# An antibody Fv against a HeH/LEM domain-containing protein

Our target is a HeH/LEM domain-containing protein from Bacillales: MPFNVVLAKNAKVNGKRYKSGQTAENVSDELFEELEERGLVTSHEAVENNDDKLPDYKKITADQIKEQLAKLEIDFEGVADKKDLYALLEEALKKEGE

Our starting antibody, numbered sequentially along each chain (H: for heavy, L: for light, no prefix for target residues): VH: QVQLQQPGAELVKPGASVKLSCKASGYTFTKHLMHWVKQRPGRGLEWIGRIDPKNGKTKYNEKFKSKATLTVDKPSSTAYMQLSSLTSEDSAVYYCARMEGFSITGGNYWGQGTTLTVSS VL: QAVVTQESALTTSPGETVTLTCRSSTGAITLLDAVNWVQEKPDHLFTGLIGGTDRRYPGVPARFSGSLIGDKAALTITGAQTEDEAIYFCALRDGRPWVFGGGTKLTVL

The two are predicted to dock like this:
Amino acid sequence: MPFNVVLAKNAKVNGKRYKSGQTAENVSDELFEELEERGLVTSHEAVENNDDKLPDYKKITADQIKEQLAKLEIDFEGVADKKDLYALLEEALKKEGE
Amino acid sequence: QVQLQQPGAELVKPGASVKLSCKASGYTFTKHLMHWVKQRPGRGLEWIGRIDPKNGKTKYNEKFKSKATLTVDKPSSTAYMQLSSLTSEDSAVYYCARMEGFSITGGNYWGQGTTLTVSS
Amino acid sequence: QAVVTQESALTTSPGETVTLTCRSSTGAITLLDAVNWVQEKPDHLFTGLIGGTDRRYPGVPARFSGSLIGDKAALTITGAQTEDEAIYFCALRDGRPWVFGGGTKLTVL
């Protein structure tokens, strides 16, 4: 289960540089344990559980995304880019899961 | 090892309410959603809803919104489903289950079910 | 809400390959439907087999595989064994709620 981790010191996490007090998001269990062992964690919060983590957008088509949006009655008029359609679907599923 | 423990049977009268329990062990209770499923003979399975034990947030099948209420008790790692205004249509086996949608990393685990009999 | 349809019963023999299917009334099944396959054995023993349409849950034997075939989801058992005699349910997300199929009774003779 991933964590959002507030860093105690400057650190590189998942290839990105962070300063003390900044939050590294979506840190894996293995990496979190490593950061904690090294004294790099000020605080942490488990990422909220959800069942709406979609497959890689590269494995699905724009038409498939549009079909799902239509089932959810979400307007996608004017949204042409597959990445934007995918983001719209992700947002719609989060809102529906509250 | 992951286990979801449910009482084997409950016998209740029409019009009453019942609170079914599901005690989780073998994992961190707050890290996974808990789902509830209804099974009647010859009628397959119906998803009732799910609860996030971390924050108590729920989602229900529309069919069950006025029937079922899902809660958790974090200290005891126990999920509950209350069924209200019971009728013979509520006689079924009820399962708690740890299910995932698109991911498989958390696994898929089911309780053994509670057989609820609503009898006048 | 979708109606999810499965074969009511299938018969196979030990060592044979058998394919169970799952169809949605709302259209072709895709990866976005998050198909799951679960096995029910006697006395309400449920075991998850496949999640995310085509991935085995940890500890599930390699003879079980999930796929999309045309408009349907499929569970294939390659080299069926006598202990595979069970009821198999597919479940999918229809926009929001989980919807289960009616289950396929698999007999292994």

Every structure and outcome here comes from prediction, and no binding has been measured.

## CDR-L1 and the CDR3 loops

We begin with H:G101L and L:L31P, which together are expected to hurt. H:Gly101 only grazes Asp51, while L:Leu31 rests against Pro55, Lys59 and Ile60. The candidate cannot be placed reliably, though both mutations plausibly restrict their loops. We keep the starting design.

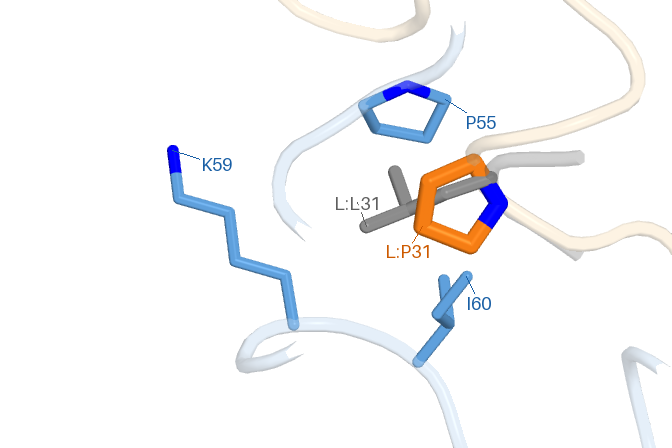
L:L31P overlaid on the earlier pose near Pro55, Lys59 and Ile60, with the old side chain gray, the new one orange and the target blue. Throughout, dashed lines are the polar contacts of just the one model drawn; the description keeps to bonds found in a majority of the models.

Next, H:L33F with H:F102I is predicted to be harmless, but no improvement. H:Phe33 extends leucine's contact with Asp51 to Asn49 and Asn50, and H:Ile102 meets Lys53, Leu54 and Pro55 as phenylalanine did. H:Arg50 loses its hydrogen bond to the Gly97 backbone, perhaps offsetting any gain. Neither mutation is kept.

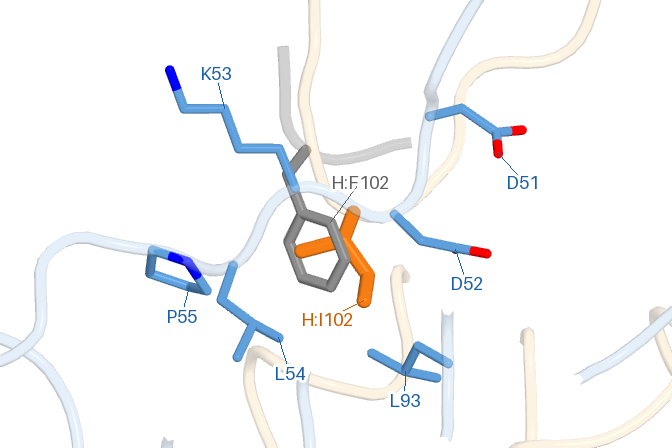
H:F102I beside Lys53, Leu54 and Pro55.

Now take L:R96Y and L:P97L, expected to help greatly. L:Arg96 lies against Glu96, and tyrosine also reaches Leu72, whose nonpolar side chain may suit a ring. Position L:97 has no lasting contact before or after, but removing proline could reshape the loop. The pose shifts, costing the H:Arg50 bond to Gly97 and L:Arg93's salt bridge to Asp52. This becomes the running best.

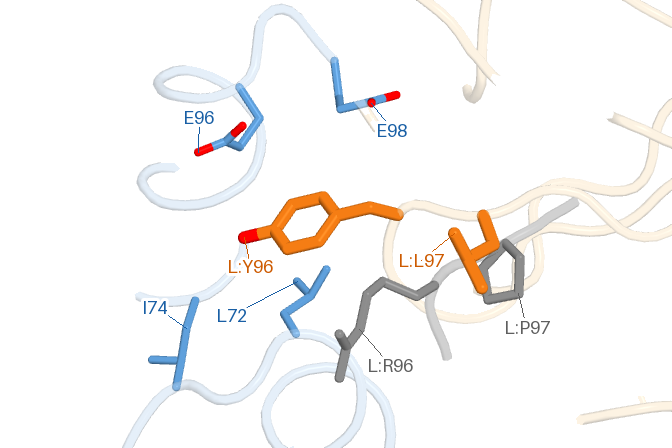
L:R96Y and L:P97L near Leu72 and Glu96, with the old binder overlaid on the new pose.

## CDR-L1 and the surface around Gln64

With L:L32A and L:D33G, we get a candidate expected to be a far weaker binder. L:Leu32 nestles among Pro55, Ile60, Gln64, Ile65, Gln68 and Leu89, and L:Asp33 hydrogen-bonds to Gln68. No dependable pose emerges, possibly because alanine leaves that largely hydrophobic pocket underfilled. We discard the pair.

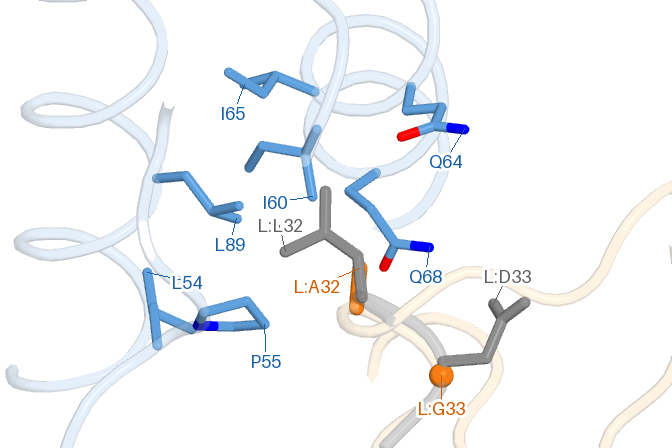
L:L32A and L:D33G overlaid on the earlier pose, near Ile60, Ile65, Gln68 and Leu89.

L:L31I plus L:L32Q is predicted to be very harmful. The leucines cover the patch around Pro55 and Ile60, but the antibody now sits differently and neither replacement holds a contact. A polar amide probably suits that patch poorly, although isoleucine's different branching may also matter. The running best stands.

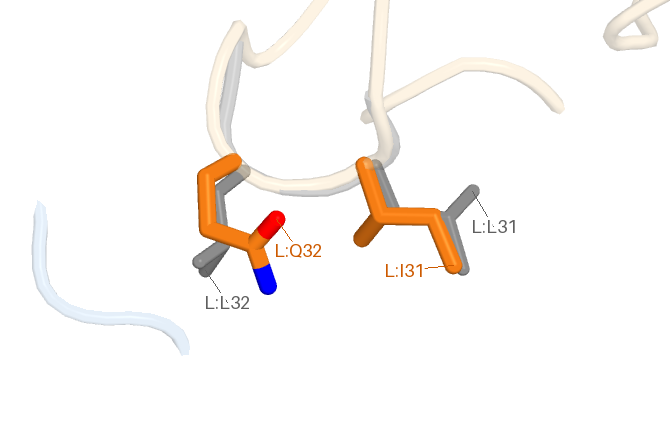
L:L32Q and L:L31I, with the old binder overlaid on the new pose and no target residue close enough to draw.

The pair H:T30N and L:T30N is expected to help. L:Asn30 touches Gln64 just as threonine did, and position H:30 makes no consistent contact either way. The contacts do not explain the gain, but both mutations go forward.

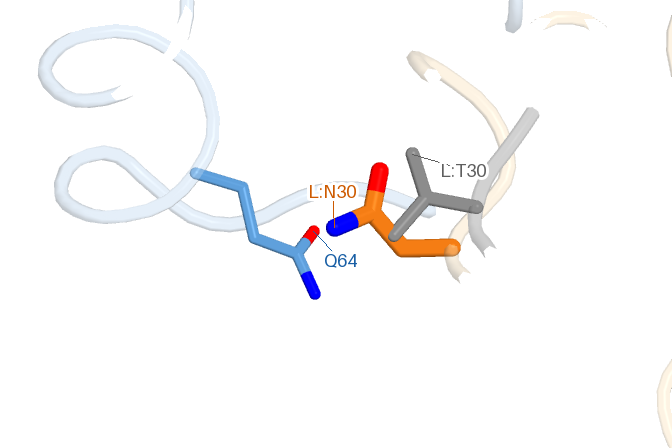
L:T30N next to Gln64.

## Leu72 and the target's C-terminus

Combining L:R55Y with L:Y96M is predicted to be harmful. In CDR-L2, tyrosine gives up arginine's hydrogen bond to the Asp51 backbone, while L:Met96 still meets Leu72 and Glu96. As the pose shifts, H:Asn55 bonds to the Glu98 backbone and H:Arg50 loses its salt bridge to that residue. Removing positive charge beside an acidic loop may contribute. We keep neither.

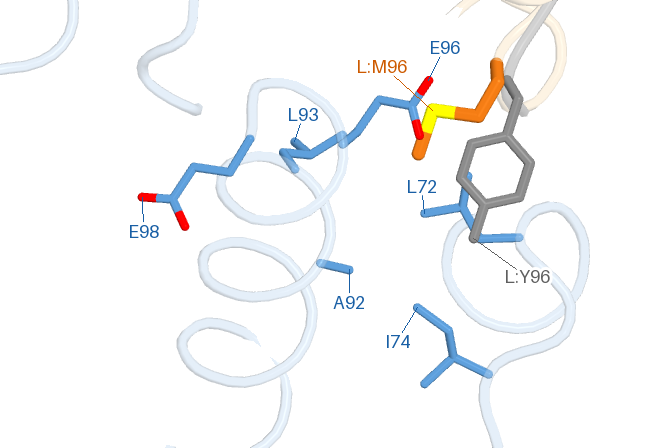
L:Y96M near Leu72 and Glu96.

The candidate carrying L:G95F and L:Y96I is expected to bind much more weakly. L:Gly95 only brushes Gln68, Lys71 and Leu72. In a different pose, phenylalanine lies against Leu72, Ala92, Leu93 and Glu96, while L:Ile96 retains Glu96 but loses Leu72. The added bulk may displace the antibody, so new hydrophobic contacts need not mean progress. We set it aside.

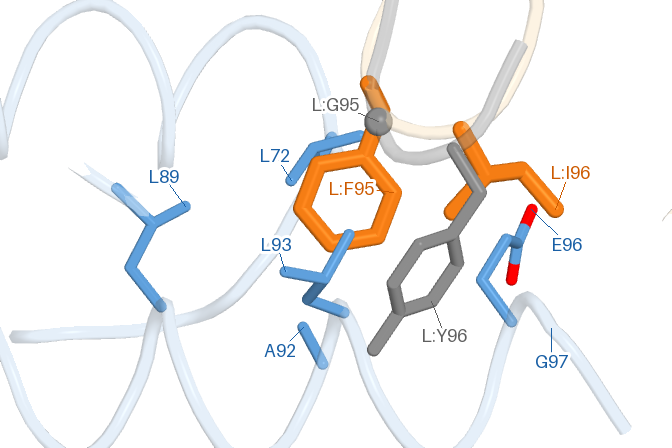
L:G95F and L:Y96I near Leu72, Leu93 and Glu96, with the old binder overlaid on the new pose.

On the heavy chain, H:L33Y with H:R50L is expected to hurt. Where H:Leu33 skims the target's tail, tyrosine hydrogen-bonds to the backbones of Glu96 and Gly97. But H:Leu50 cannot replace arginine's salt bridges to Glu96 and Glu98, a loss that may outweigh the new bonds. The running best is unchanged.

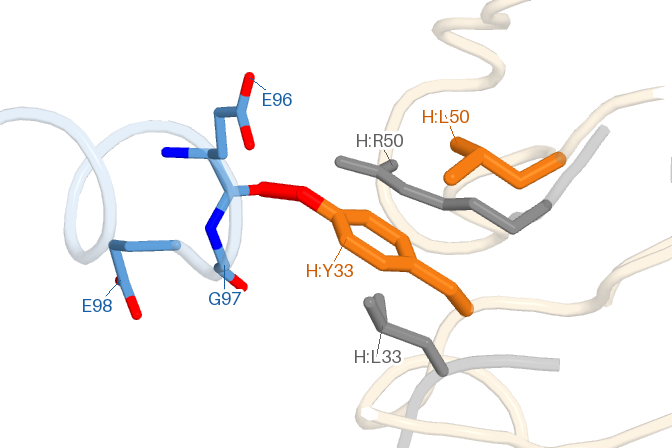
H:L33Y and H:R50L beside Glu96, Gly97 and Glu98.

For H:R50Q and L:R93M, the predicted harm is large. H:Arg50 pairs with Glu96 and Glu98, and L:Arg93 hydrogen-bonds to Gln68. Without them the model finds no trustworthy arrangement, which fits a need for positive charge near this acidic tail. Both arginines stay.

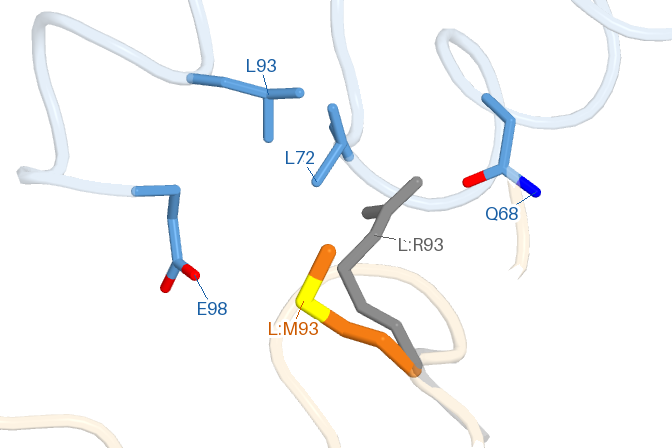
L:R93M overlaid on the earlier pose, near Gln68 and Glu98.

## The light-chain loops and CDR-H3

Back in CDR-L1, L:N30S with L:L32V is expected to hurt badly. L:Asn30 touches Gln64 and L:Leu32 fills its pocket, whereas the candidate's placement is uncertain. Valine is hydrophobic but shorter, so reach may matter along with chemistry. We drop both mutations.

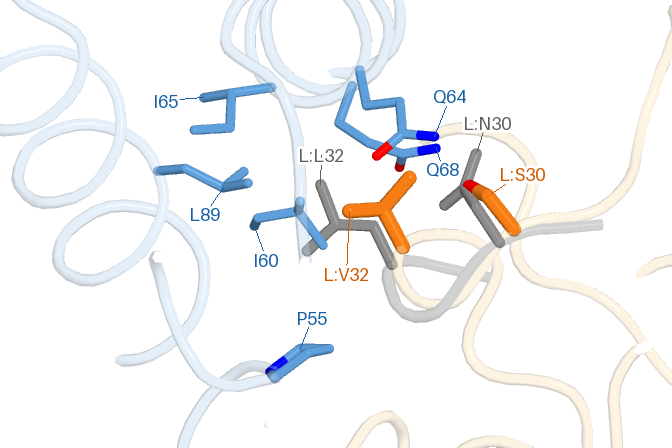
L:L32V and L:N30S near Ile60, Gln64, Ile65 and Leu89.

H:I104V together with L:D33L gives an expected stronger binder. H:Val104 keeps isoleucine's contact with Asp51 and adds a backbone-to-backbone hydrogen bond. L:Asp33 by now only grazes Gln68 and Lys71, and leucine grazes Gln68. Elsewhere, H:Gly101 bonds to Glu98 and L:Arg55 engages Asn50 and Asp51, while the H:Arg50–Glu98 and L:Tyr96–Leu72 contacts disappear. Shedding negative charge and easing the CDR-H3 fit could both help. This is our new running best.

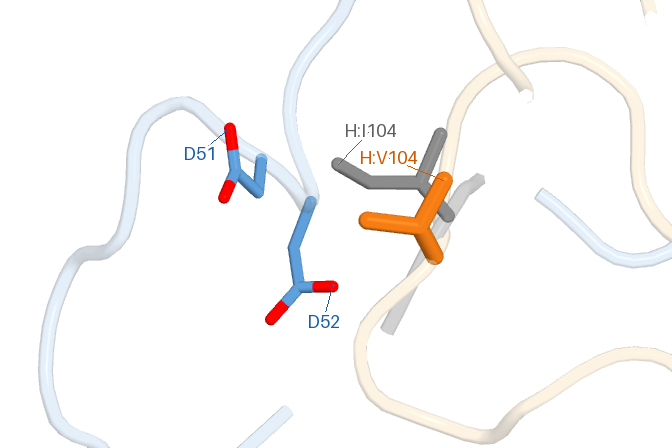
H:I104V beside Asp51 and Asp52.

Then come L:R93Y and L:Y96Q, predicted to be severely harmful. L:Arg93 now forms a salt bridge with Glu98, and L:Tyr96 leans on Glu96. The candidate has no credible pose, perhaps reflecting the loss of that charge, that ring, or both. We leave it behind.

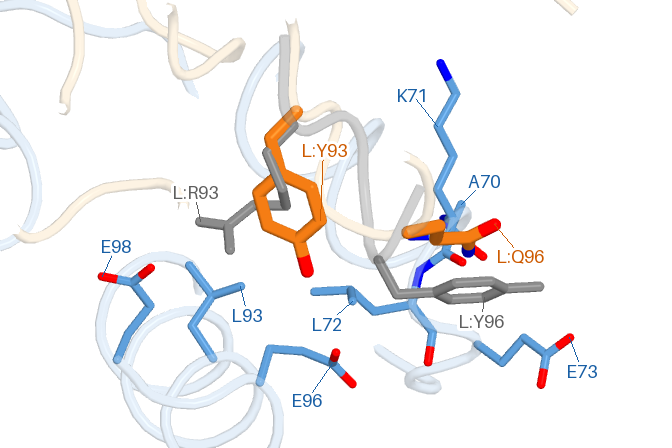
L:R93Y and L:Y96Q overlaid on the earlier pose, near Leu72, Glu96 and Glu98.

## The acidic loop at Asp51 and its surroundings

H:T28N and L:R55K are expected to make little difference. H:Thr28 brushes Glu33, whereas asparagine contacts Glu30. L:Lys55 stays against Asp51 but lacks arginine's hydrogen bonds to the Asn50 and Lys53 backbones. New contacts from H:Phe102 to Leu93 and L:Tyr96 to Leu72 may compensate. We retain the running best.

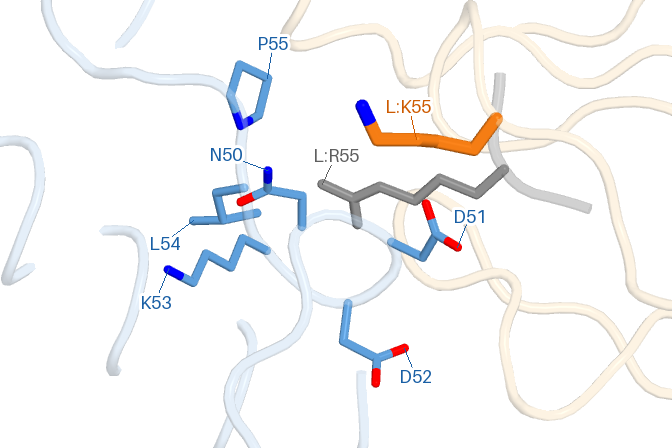
L:R55K near Asn50, Asp51 and Lys53.

Pairing H:S103I with L:G95A is predicted to be harmful. Isoleucine cannot make H:Ser103's side-chain hydrogen bond to Asp52. L:Ala95 preserves glycine's backbone bond to Gln68 and settles against Lys71 and Leu72. H:Arg50 gains bonds to Glu96 and Glu98, but H:Gly101 releases Glu98 and H:Val104 leaves Asp51, suggesting a loosened CDR-H3. Neither mutation is adopted.

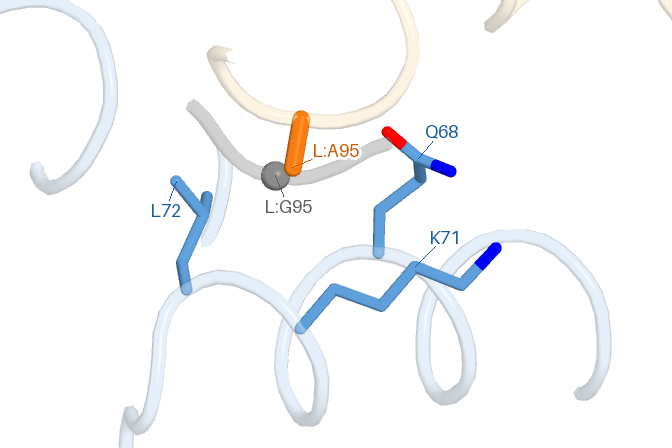
L:G95A beside Gln68, Lys71 and Leu72.

H:E100P alongside L:R55K is expected to help. H:Glu100 sits close to the like-charged Glu98, which proline merely grazes. L:Lys55 again keeps Asp51 while giving up arginine's backbone bonds. H:Ser103 switches from Asp52 to Glu98, H:Val104 moves its backbone bond from Asp51 to Asp52, and H:Lys59 gains a salt bridge to Glu73. Since L:R55K appeared in a neutral pair earlier, relief of charge repulsion is a plausible cause, though neither mutation is tested alone. We carry both forward.

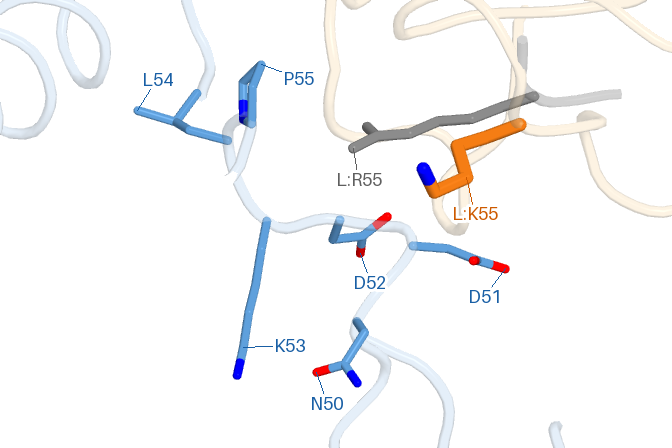
L:R55K near Asn50, Asp51, Asp52 and Lys53.

## The interface as a whole

That last candidate is the overall best, with a confidently modelled interface, and is expected to be a much stronger binder than the start: VH: QVQLQQPGAELVKPGASVKLSCKASGYTFNKHLMHWVKQRPGRGLEWIGRIDPKNGKTKYNEKFKSKATLTVDKPSSTAYMQLSSLTSEDSAVYYCARMPGFSVTGGNYWGQGTTLTVSS VL: QAVVTQESALTTSPGETVTLTCRSSTGAINLLLAVNWVQEKPDHLFTGLIGGTDKRYPGVPARFSGSLIGDKAALTITGAQTEDEAIYFCALRDGYLWVFGGGTKLTVL

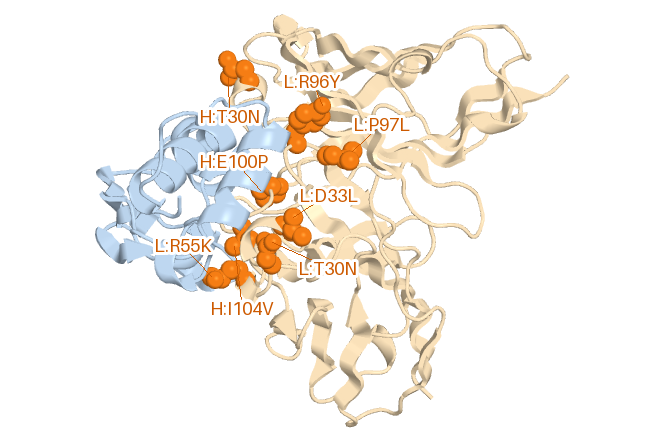
The final complex, with the target pale blue, the binder pale orange and side chains that differ from the start as orange spheres.

So what does this target want? Because mutations come in pairs, each preference is an inference. The predictions favor leucines at L:31 and L:32 against the hydrophobic patch of Pro55, Ile60, Ile65 and Leu89. Every candidate with a smaller or polar residue at L:32 fares far worse.

At the acidic tail, they favor arginine at H:50 and L:93, pairing with Glu96 and Glu98, tyrosine at L:96 against Glu96, and an uncharged H:100. CDR-H3 adds H:Phe102 against Leu54 and Pro55, with hydrogen bonds from H:Ser103 to Glu98 and from H:Val104 and H:Thr105 to Asp52. Around the edge, they favor a basic L:55 near Asp51 and glycine at L:95, while H:Lys59, H:Arg98 and L:Asp94 complement Glu73, Glu30 and Lys71, respectively.

The predictions argue against underfilling the leucine pocket, adding bulk at L:95, removing the arginines that face the tail, or placing negative charge beside Glu98.